# Nanobody mutations at the surface of the F-box protein At1g48060

The nanobody covered a surface of the *Arabidopsis thaliana* F-box protein At1g48060 formed largely by loops, with contributions from helix and strand. There the target presented aromatic rings among charged and polar side chains. Every structure and outcome described here was predicted by computation, and none was measured.

Target sequence: MKPQEEEEKNENMARKRSKSSSSLSIPLDIATDIFLRLPAKSVVRFSCVAKHWSSITTAPYFTNSFETRPNLLFFFKEADRFFVVTVPKPNRRPNESVSHTSSQILDSYQTPYPKHSCFTIKTESVHGLICFQRGTKPIVWNPTMRKFKPLRKPDKSWESLTVFLGYDPLERTHKVVAMPCDKASDECRILTLGSADQESWRTVKTNYKHHPSRGNRKNNYGPCRCINGVLYYLAEIDRHRLIGKFAFLGHSNVKNSLPMWVLEGEKKGEWSTYNFLPLSHYDRRLEFHFKLIGITNDGELIYVPNTVFKTFEVIYIDPIRKTFSLVKYEGVADKGFRQRNGLGEDKPLRGIQYSPNHVETLLSL

Starting nanobody sequence: DVQLVESGGGLVQPGGSLRLSCVASGFTFDWLLMGWVRQAPGKGLEWVSDISYRGESGYADSVKGRFAISRDNAKNTLYLQMNRLKPEDTAVYYCAAQIEATREGEFTFDYAGQGTQVTVSS

Backbone model:
């Protein structure tokens, strides 16, 4: 048995016999195309089944090409575990001004999270990664791959800082940016993920001294966004606010409008103001129970509940088409979910963190 | 000029019952999440229970099964029925509106009353 297999046709037959698992002879390009169309959890499952599939799904060209539709990620801590849930953004509805629908969650899981970490400050999701801040130590999280990566402190002498996460589309790398937040500075620290200098922070000078503005009580790190490799954030210089290249959502005591300021040209510093119907226009009670957390990439306003009892509902408002959509997500916060996850049936969920515009990424941390 | 006024506290033996009331004025009671927090002697505030504008209720683990929260929107009144009271339930009980969690797992609220004392002792 043994010798004849290796003595057959010289190089070609021997190679075929040595790959006994090669009964799966799907061409590489076809297999790659099939995997690129699957949900991330399916891709991960297939990569655990066969070494051949793992080599396809871990290759740089695959991980760089794999993208899913943006969704809403939310998570909360109970005891020593994260509970992570992903829900789909509703499909566009033509010409319907008000809708109430139900939807199923996309995924949910629980995981241990790094000891001594807390969720006091986090970034938005940027190309599938989120960065936490535990004191002065950043922690990068890939919710899709369920991995956390602690980073070195940007500077041992800093007592407080703000962390941002960006993505450079030319290098196809994520960058973590840290700035001191207790004093204006013209320096920041930048760390590139996935490079040989991955554990090294470099110092970069900025054009002028500033410090990032803090967010409101319900969002500590203030508004920021990474758009086409440019990081936009609110900052203060000599007690004046700077608003970068960013759409800024205002809060107003005027109940008949919701202002939004959009920067129209990065060089001119010109702002456009768009006024939208506030949540109270649709149902006056909702403004007491829902909070605005951001805007989808399609320009929809997202409102989430302050406290989640047994039903989980999210409101999406398209301010251009003037549509209102309330979506009840099944399989979250109900009795079944709580029992399966060891959560108390009578304790409402609080302290929930939300990340709109989250895409799934297979990037290995 | 929002006011919350609690009543119904007192001294009770272990195993006894009390019913707290909170009358609200100066705002739209039926639009708000209402609840109860308590402060035992020498301790910080502890969340006890709340009830949404839709009537959904929640309870701290220490009181579930023993306490029942309810609201009467027509009377702008919040209630807390406390049964099978224990000495550990001894505290000042505060009626609160719009209870929310902070990111650190603590909580805040927009309004609270002056409190009513509950003492459970033999």
């Amino acid at each position: 048995m043994k010798p004849q297999e290796e003595e057959e046709k010289n190089e070609n037959m021997a190679r075929k016999r040595s790959k006994s698992s090669s009964s799966l002879s799907i061409p590489l390009d076809i297999a790659t195309d099939i995997f690129l169309r699957l949900p991330a959890k399916s891709v991960v499952r297939f990569s655990c089944v066969a070494k051949h599939w793992s080599s396809i799904t871990t290759a740089p060209y695959f991980t760089n090409s794999f993208e899913t539709r943006p969704n809403l990620l939310f998570f909360f801590k109970e005891a020593d575990r994260f509970f992570v849930v992903t829900v789909p953004k509703p499909n566009r509805r033509p010409n319907e001004s008000v809708s109430h629908t139900s939807s199923q969650i996309l995924d949910s899981y629980q995981t241990p999270y790094p000891k001594h970490s807390c969720f006091t400050i986090k970034t938005e999701s940027v190309h599938g990664l989120i960065c936490f801040q535990r004191g002065t130590k950043p922690i990068v999280w890939n919710p899709t791959m369920r991995k956390f990566k602690p980073l070195r402190k940007p500077d041992k002498s800093w007592e407080s800082l703000t962390v941002f996460l960006g993505y450079d589309p030319l290098e196809r790398t994520h960058k973590v940016v840290a700035m001191p937040c207790d004093k204006a500075s013209d320096e920041c620290r930048i760390l590139t993920l996935g490079s040989a200098d991955q554990e090294s922070w470099r110092t970069v000078k900025t054009n002028y001294k500033h410090h990032p503005s803090r967010g409101n009580r319900k969002n500590n790190y203030g508004p920021c966004r990474c758009i086409n490799g440019v990081l936009y954030y609110l900052a203060e210089i000599d007690r004046h606010r700077l608003i970068g290249k960013f759409a800024f959502l205002g809060h107003s005591n005027v109940k008949n409008s919701l202002p939004m300021w959009v920067l129209e040209g990065e060089k001119k510093g010109e702002w456009s103001t768009y006024n939208f119907l506030p949540l109270s226009h649709y149902d006056r009670r909702l403004e007491f129970h829902f909070k605005l957390i951001g805007i989808t990439n399609d320009g929809e306003l997202i409102y989430v509940p302050n406290t989640v009892f047994k039903t989980f509902e999210v409101i999406y408002i398209d301010p251009i088409r003037k549509t209102f959509s309330l979506v009840k997500y099944e399989g979250v916060a109900d009795k079944g979910f709580r029992q399966r996850n060891g959560l108390g049936e009578d304790k409402p969920l609080r302290g929930i963190q939300y990340s709109p515009n989250h895409v799934e990424t297979l990037l290995s941390l | 000029d929002v006011q919350l006024v609690e009543s119904g506290g007192g001294l009770v033996q272990p195993g006894g019952s009390l019913r707290l009331s909170c009358v609200a004025s100066g705002f739209t009671f039926d639009w708000l999440l209402m609840g109860w927090v308590r402060q035992a002697p020498g301790k910080g505030l502890e969340w006890v229970s709340d009830i949404s504008y839709r009537g959904e209720s929640g309870y701290a683990d220490s009181v579930k099964g023993r306490f029942a929260i309810s609201r009467d929107n027509a009377k702008n009144t919040l209630y807390l029925q406390m049964n099978r009271l224990k000495p550990e339930d001894t505290a000042v009980y505060y009626c609160a509106a719009q209870i929310e969690a902070t990111r650190e797992g603590e909580f805040t609220f927009d309004y609270a009353g002056q409190g009513t004392q509950v003492t459970v002792s033999s």

Residues were numbered sequentially along each chain, without an antibody numbering scheme. Each mutant was made from, and compared with, the best design so far, termed the baseline.

## E100→Q

Binder E100 lay against target K218 and N306, forming a salt bridge with the lysine and a hydrogen bond with the asparagine. What E100→Q did to predicted binding was weaken it greatly, and the starting design remained the baseline. The mutant had no reliable pose. Since glutamine preserves the size of glutamate, the lost charge was the likely cause.

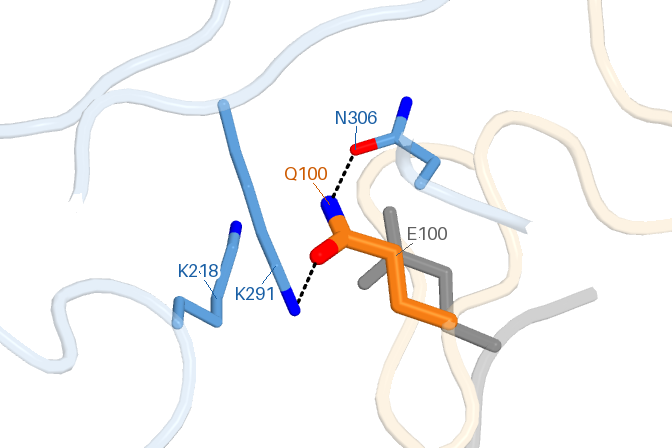
E100→Q, with the old side chain in gray, the new one in orange, and target K218, K291 and N306 in blue. Only one of the repeated predictions is pictured each time, with dashes for its possible hydrogen bonds; the text follows the consensus of the predictions, so the two can differ.

## S57→M

Binder S57 only grazed target F309 and D346. For the S57→M mutant, binding was expected to be far weaker than the baseline's, so serine stayed. The complex could not be modelled with confidence, and the faint original contacts did not explain the loss.

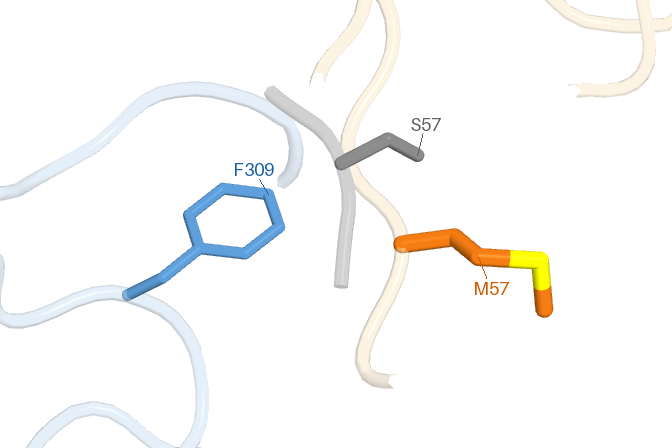
S57→M beside target F309.

## S57→K

The same serine, at the fringe of target F309 and D346, was next replaced by lysine. With S57→K, predicted binding went up sharply, and this mutant became the baseline. K57 still scarcely reached either residue. Longer-range attraction to the acidic D346 may have helped, although no salt bridge was seen.

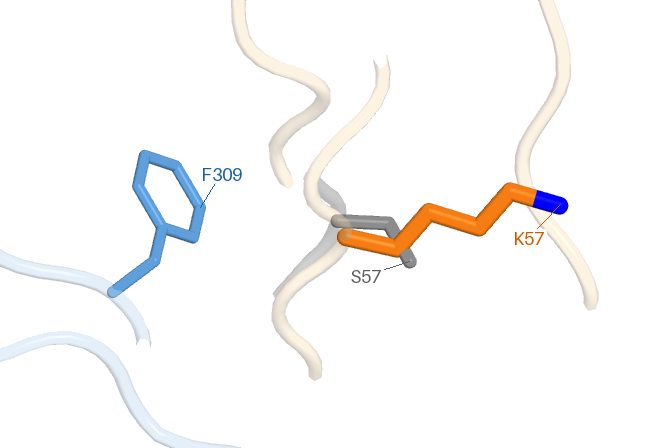
S57→K beside target F309.

## K57→I

Binder K57, in marginal contact with target F309 and D346, was exchanged for a branched hydrophobic residue. K57→I probably weakened modelled binding, and lysine was retained. Isoleucine brushed the same residues, so any difference more plausibly reflected charge than packing.

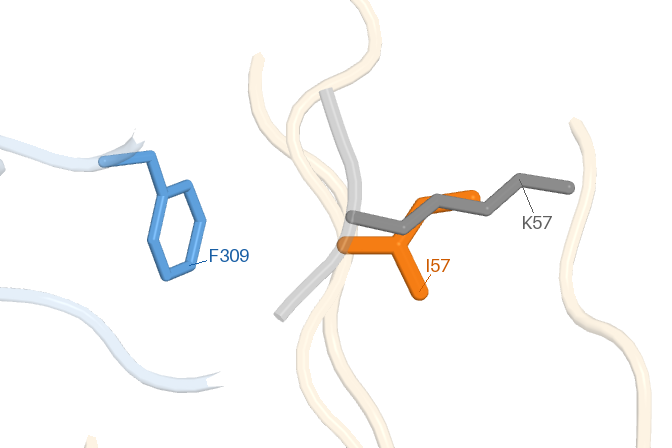
K57→I beside target F309.

## R54→E

Binder R54 formed a salt bridge with target E313. The R54→E mutant was expected to bind much more weakly than the baseline and was set aside. No dependable pose emerged. Reversing the charge presumably turned an attraction to E313 into a repulsion.

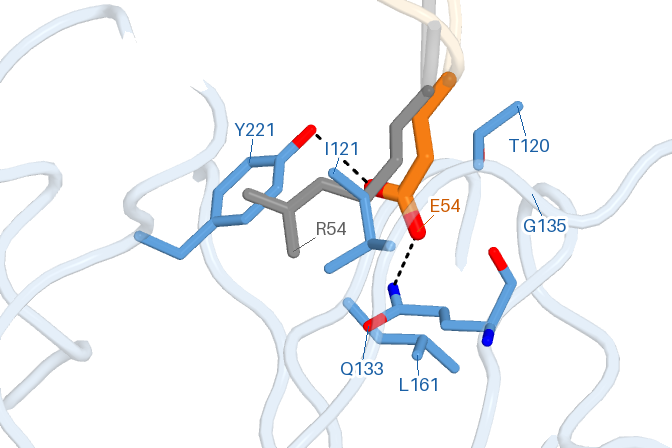
R54→E, with the old binder overlaid on the new pose, near target T120, Q133 and Y221.

## Y53→F

Binder Y53 rested against target R285 and H289. With Y53→F, computed binding went down steeply, and tyrosine was kept. The mutant could not be placed reliably. Only a hydroxyl group had been removed, and no hydrogen bond to the target had been assigned to it, so the contacts left this result unexplained.

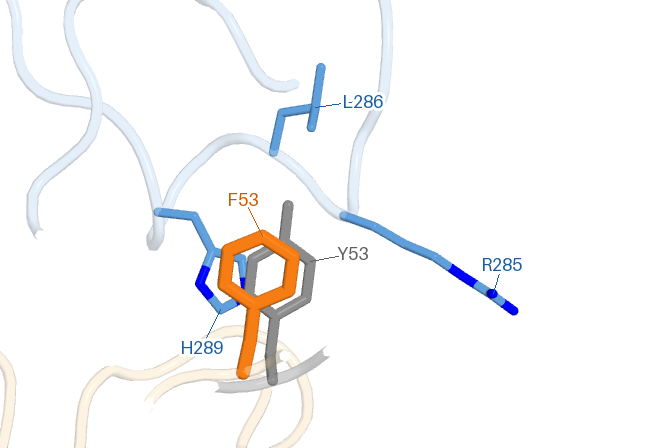
Y53→F among target R285, L286 and H289.

## Y53→N and Q98→W

This mutant altered both binder Y53, which lay against target R285 and H289, and binder Q98, which hydrogen-bonded to the backbone of target F288. What the pair did to predicted binding was weaken it severely, and neither mutation was kept. No trustworthy pose was obtained. Lost aromatic packing at position 53 or crowding at position 98 could have been responsible, but their effects could not be separated.

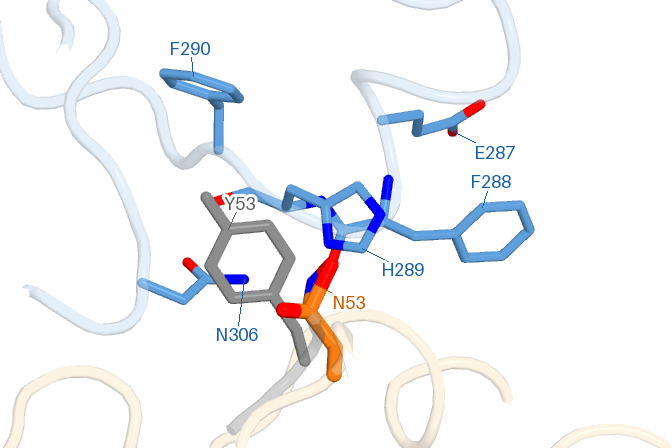
Y53→N, with the old binder overlaid on the new pose, near target F288, H289 and N306.

## A101→I and F107→W

Binder A101 packed against target R350, which binder F107 only just reached. For the mutant with A101→I and F107→W, binding was expected to be stronger than the baseline's, and both mutations were carried forward. I101 and W107 each lay against R350. Arginine offers an aliphatic stem and a flat guanidinium group, which the larger side chains probably covered more fully, though neither could be credited alone.

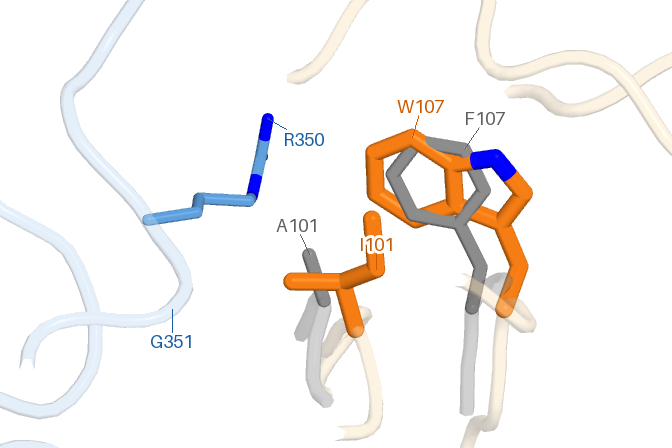
A101→I and F107→W beside target R350 and G351.

## Q98→E and I101→A

Binder Q98 hydrogen-bonded to the backbone of target F288, while binder I101 contacted target R350. With Q98→E and I101→A, predicted binding fell a long way, leaving the baseline unchanged. The pose was uncertain. Charged glutamate cannot donate a hydrogen bond as glutamine can, and alanine offers less packing surface, so either change may have contributed.

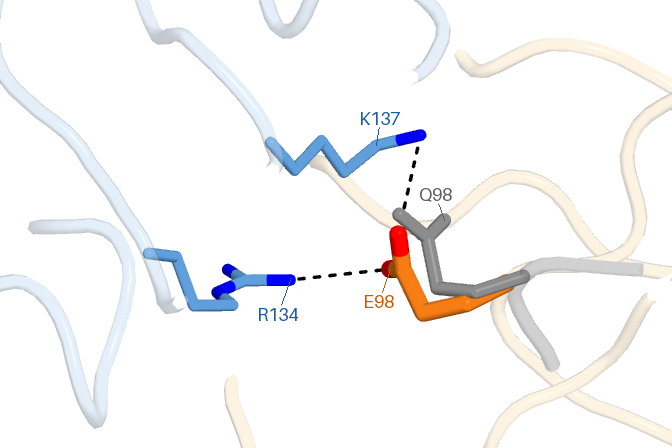
Q98→E, with the old binder overlaid on the new pose, near target R134 and K137.

## R54→H

Binder R54, the salt-bridge partner of target E313, was changed to histidine. The effect of R54→H on modelled binding was to weaken it greatly, so arginine remained. No convincing pose was found. Histidine is shorter and mostly neutral, and together with R54→E this suggested a need for a positive charge that could reach E313.

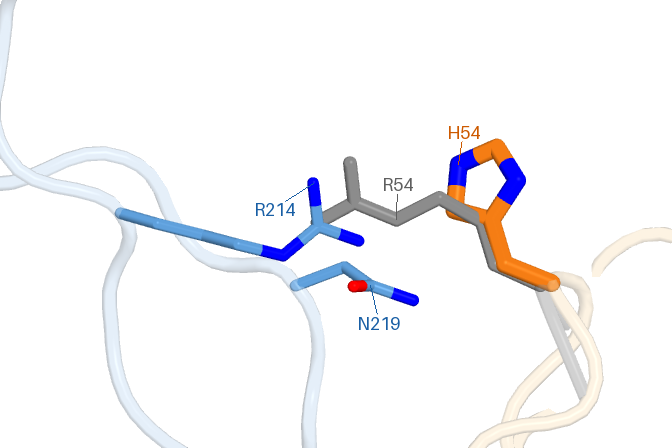
R54→H, with the old binder overlaid on the new pose, near target R214 and N219.

## Q98→M and I101→A

Binder Q98, bonded to the target F288 backbone, became methionine, and binder I101, against target R350, again became alanine. Binding of this mutant was expected to be far weaker than the baseline's, and it was dropped. Its placement was unresolved. Methionine lacks the amide of glutamine, and alanine at position 101 had been compatible with a defined pose in earlier baselines. Suspicion therefore fell on position 98, although it was never mutated alone.

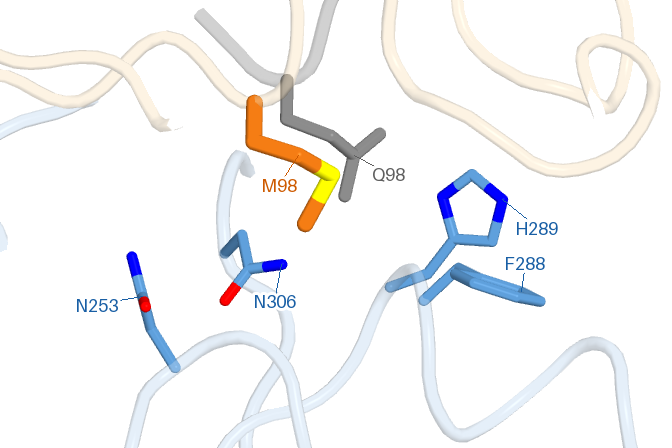
Q98→M among target N253, F288, H289 and N306.

## R103→W

In the baseline, binder R103 lay against target T120 and hydrogen-bonded to its backbone. What happened to predicted binding with R103→W was that it went up, making this the new baseline.

W103 nestled against target F75, F76, K77, F82, F119 and Q353. Its backbone hydrogen-bonded to K77, and it also formed a hydrogen bond with the backbone of F119. Elsewhere, binder W47 gained contact with target K347. The indole probably suited this phenylalanine-rich, mostly strand-borne patch because it could bury a broad nonpolar face while still donating a hydrogen bond.

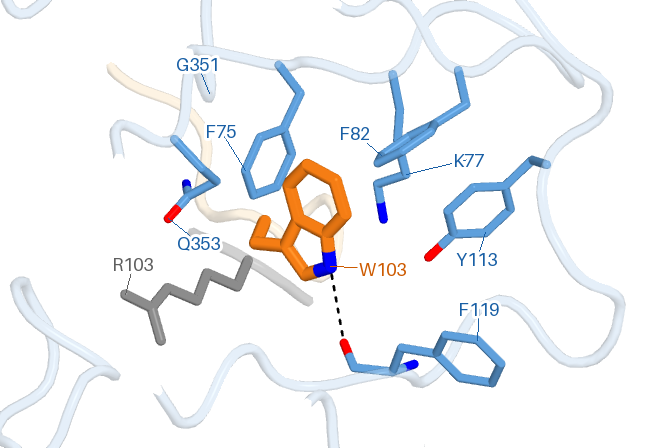
R103→W among target F75, K77, F82, F119 and Q353.

## D50→V and Y53→Q

Binder D50 touched target F309 and formed a salt bridge with target R350, while binder Y53 leaned on target R285 and H289. Together, D50→V and Y53→Q left predicted binding about as it was, and the baseline was retained.

V50 kept the F309 contact without the salt bridge, and Q53 merely skimmed target T311 and E313. The pose shifted: binder F27 met target F288, and binder D30 packed against target R285 and formed a salt bridge with it. Meanwhile, binder W31 lost its packing with target R284 and F288, as did binder W47 with target P348. The new contacts appeared to offset the losses.

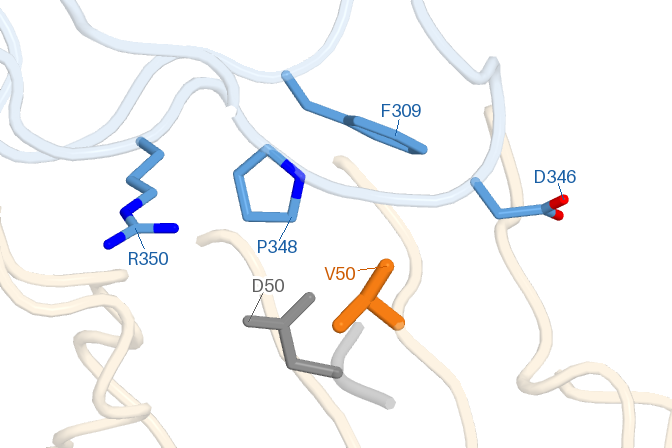
D50→V among target F309, D346, P348 and R350.

## G58→W

Binder G58 made only glancing contact with target F309, D346 and P348. For the G58→W mutant, binding was expected to be weaker than the baseline's, so glycine stayed.

W58 pressed against target T307, F309, K347 and P348. Binder T28 also gained packing with target F288, binder D61 a salt bridge with target K347, and the backbone of binder I99 a hydrogen bond to target R350. However, binder W31 lost its backbone hydrogen bond to target H289, and binder L33 and W47 no longer packed against target F309 and P348, respectively. The bulky ring seemed to displace interactions worth more than those it added.

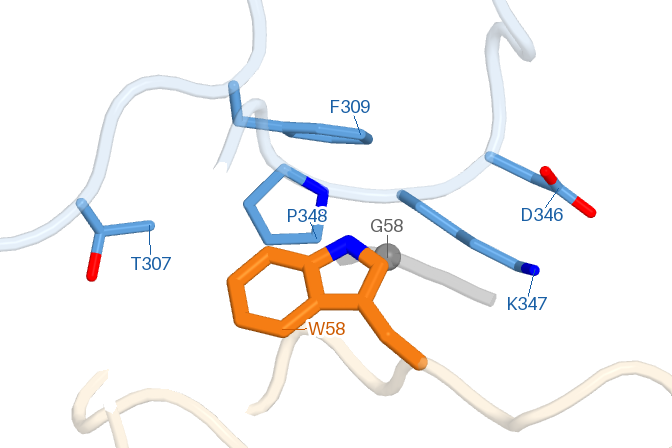
G58→W among target T307, F309, D346, K347 and P348.

## The final design and the target's preferences

The best design combined S57→K, A101→I, R103→W and F107→W. It was predicted to bind far better than the starting nanobody, with a confidently modelled interface.

Final sequence: DVQLVESGGGLVQPGGSLRLSCVASGFTFDWLLMGWVRQAPGKGLEWVSDISYRGEKGYADSVKGRFAISRDNAKNTLYLQMNRLKPEDTAVYYCAAQIEITWEGEWTFDYAGQGTQVTVSS

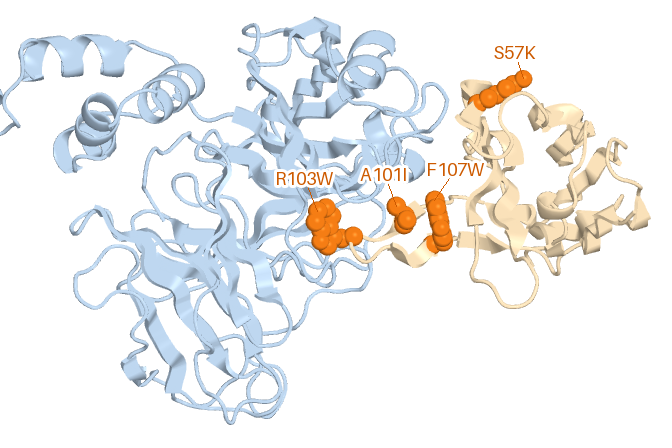
The final complex, with the target in pale blue, the binder in pale orange, and side chains that differ from the start as orange spheres.

The predictions favored large nonpolar side chains at particular sites: tryptophan at binder position 103 for the patch around target F75, F82 and F119, and the I101 and W107 pair alongside W47 against target R350. Binder W31 and L32 covered target F288, while binder L33, D50, S52 and E56 surrounded target F309.

Among polar binder residues, they favored arginine at 54 opposite target E313, lysine at 57 near target D346, and probably glutamine at 98 for the target F288 backbone. Binder Y59 and K64 also engaged D346. Glutamate was preferred to glutamine at 100, although in the final model it retained only its packing against target N306.

The predictions argued against removing the charge at binder positions 54 or 100, placing hydrophobic residues at 57, or filling 58 with tryptophan. Tyrosine remained the safer choice at 53, where replacement was tolerated only as glutamine alongside D50→V, in a shifted pose. Overall, added bulk was favored where it extended the interface while leaving the surrounding contacts in place.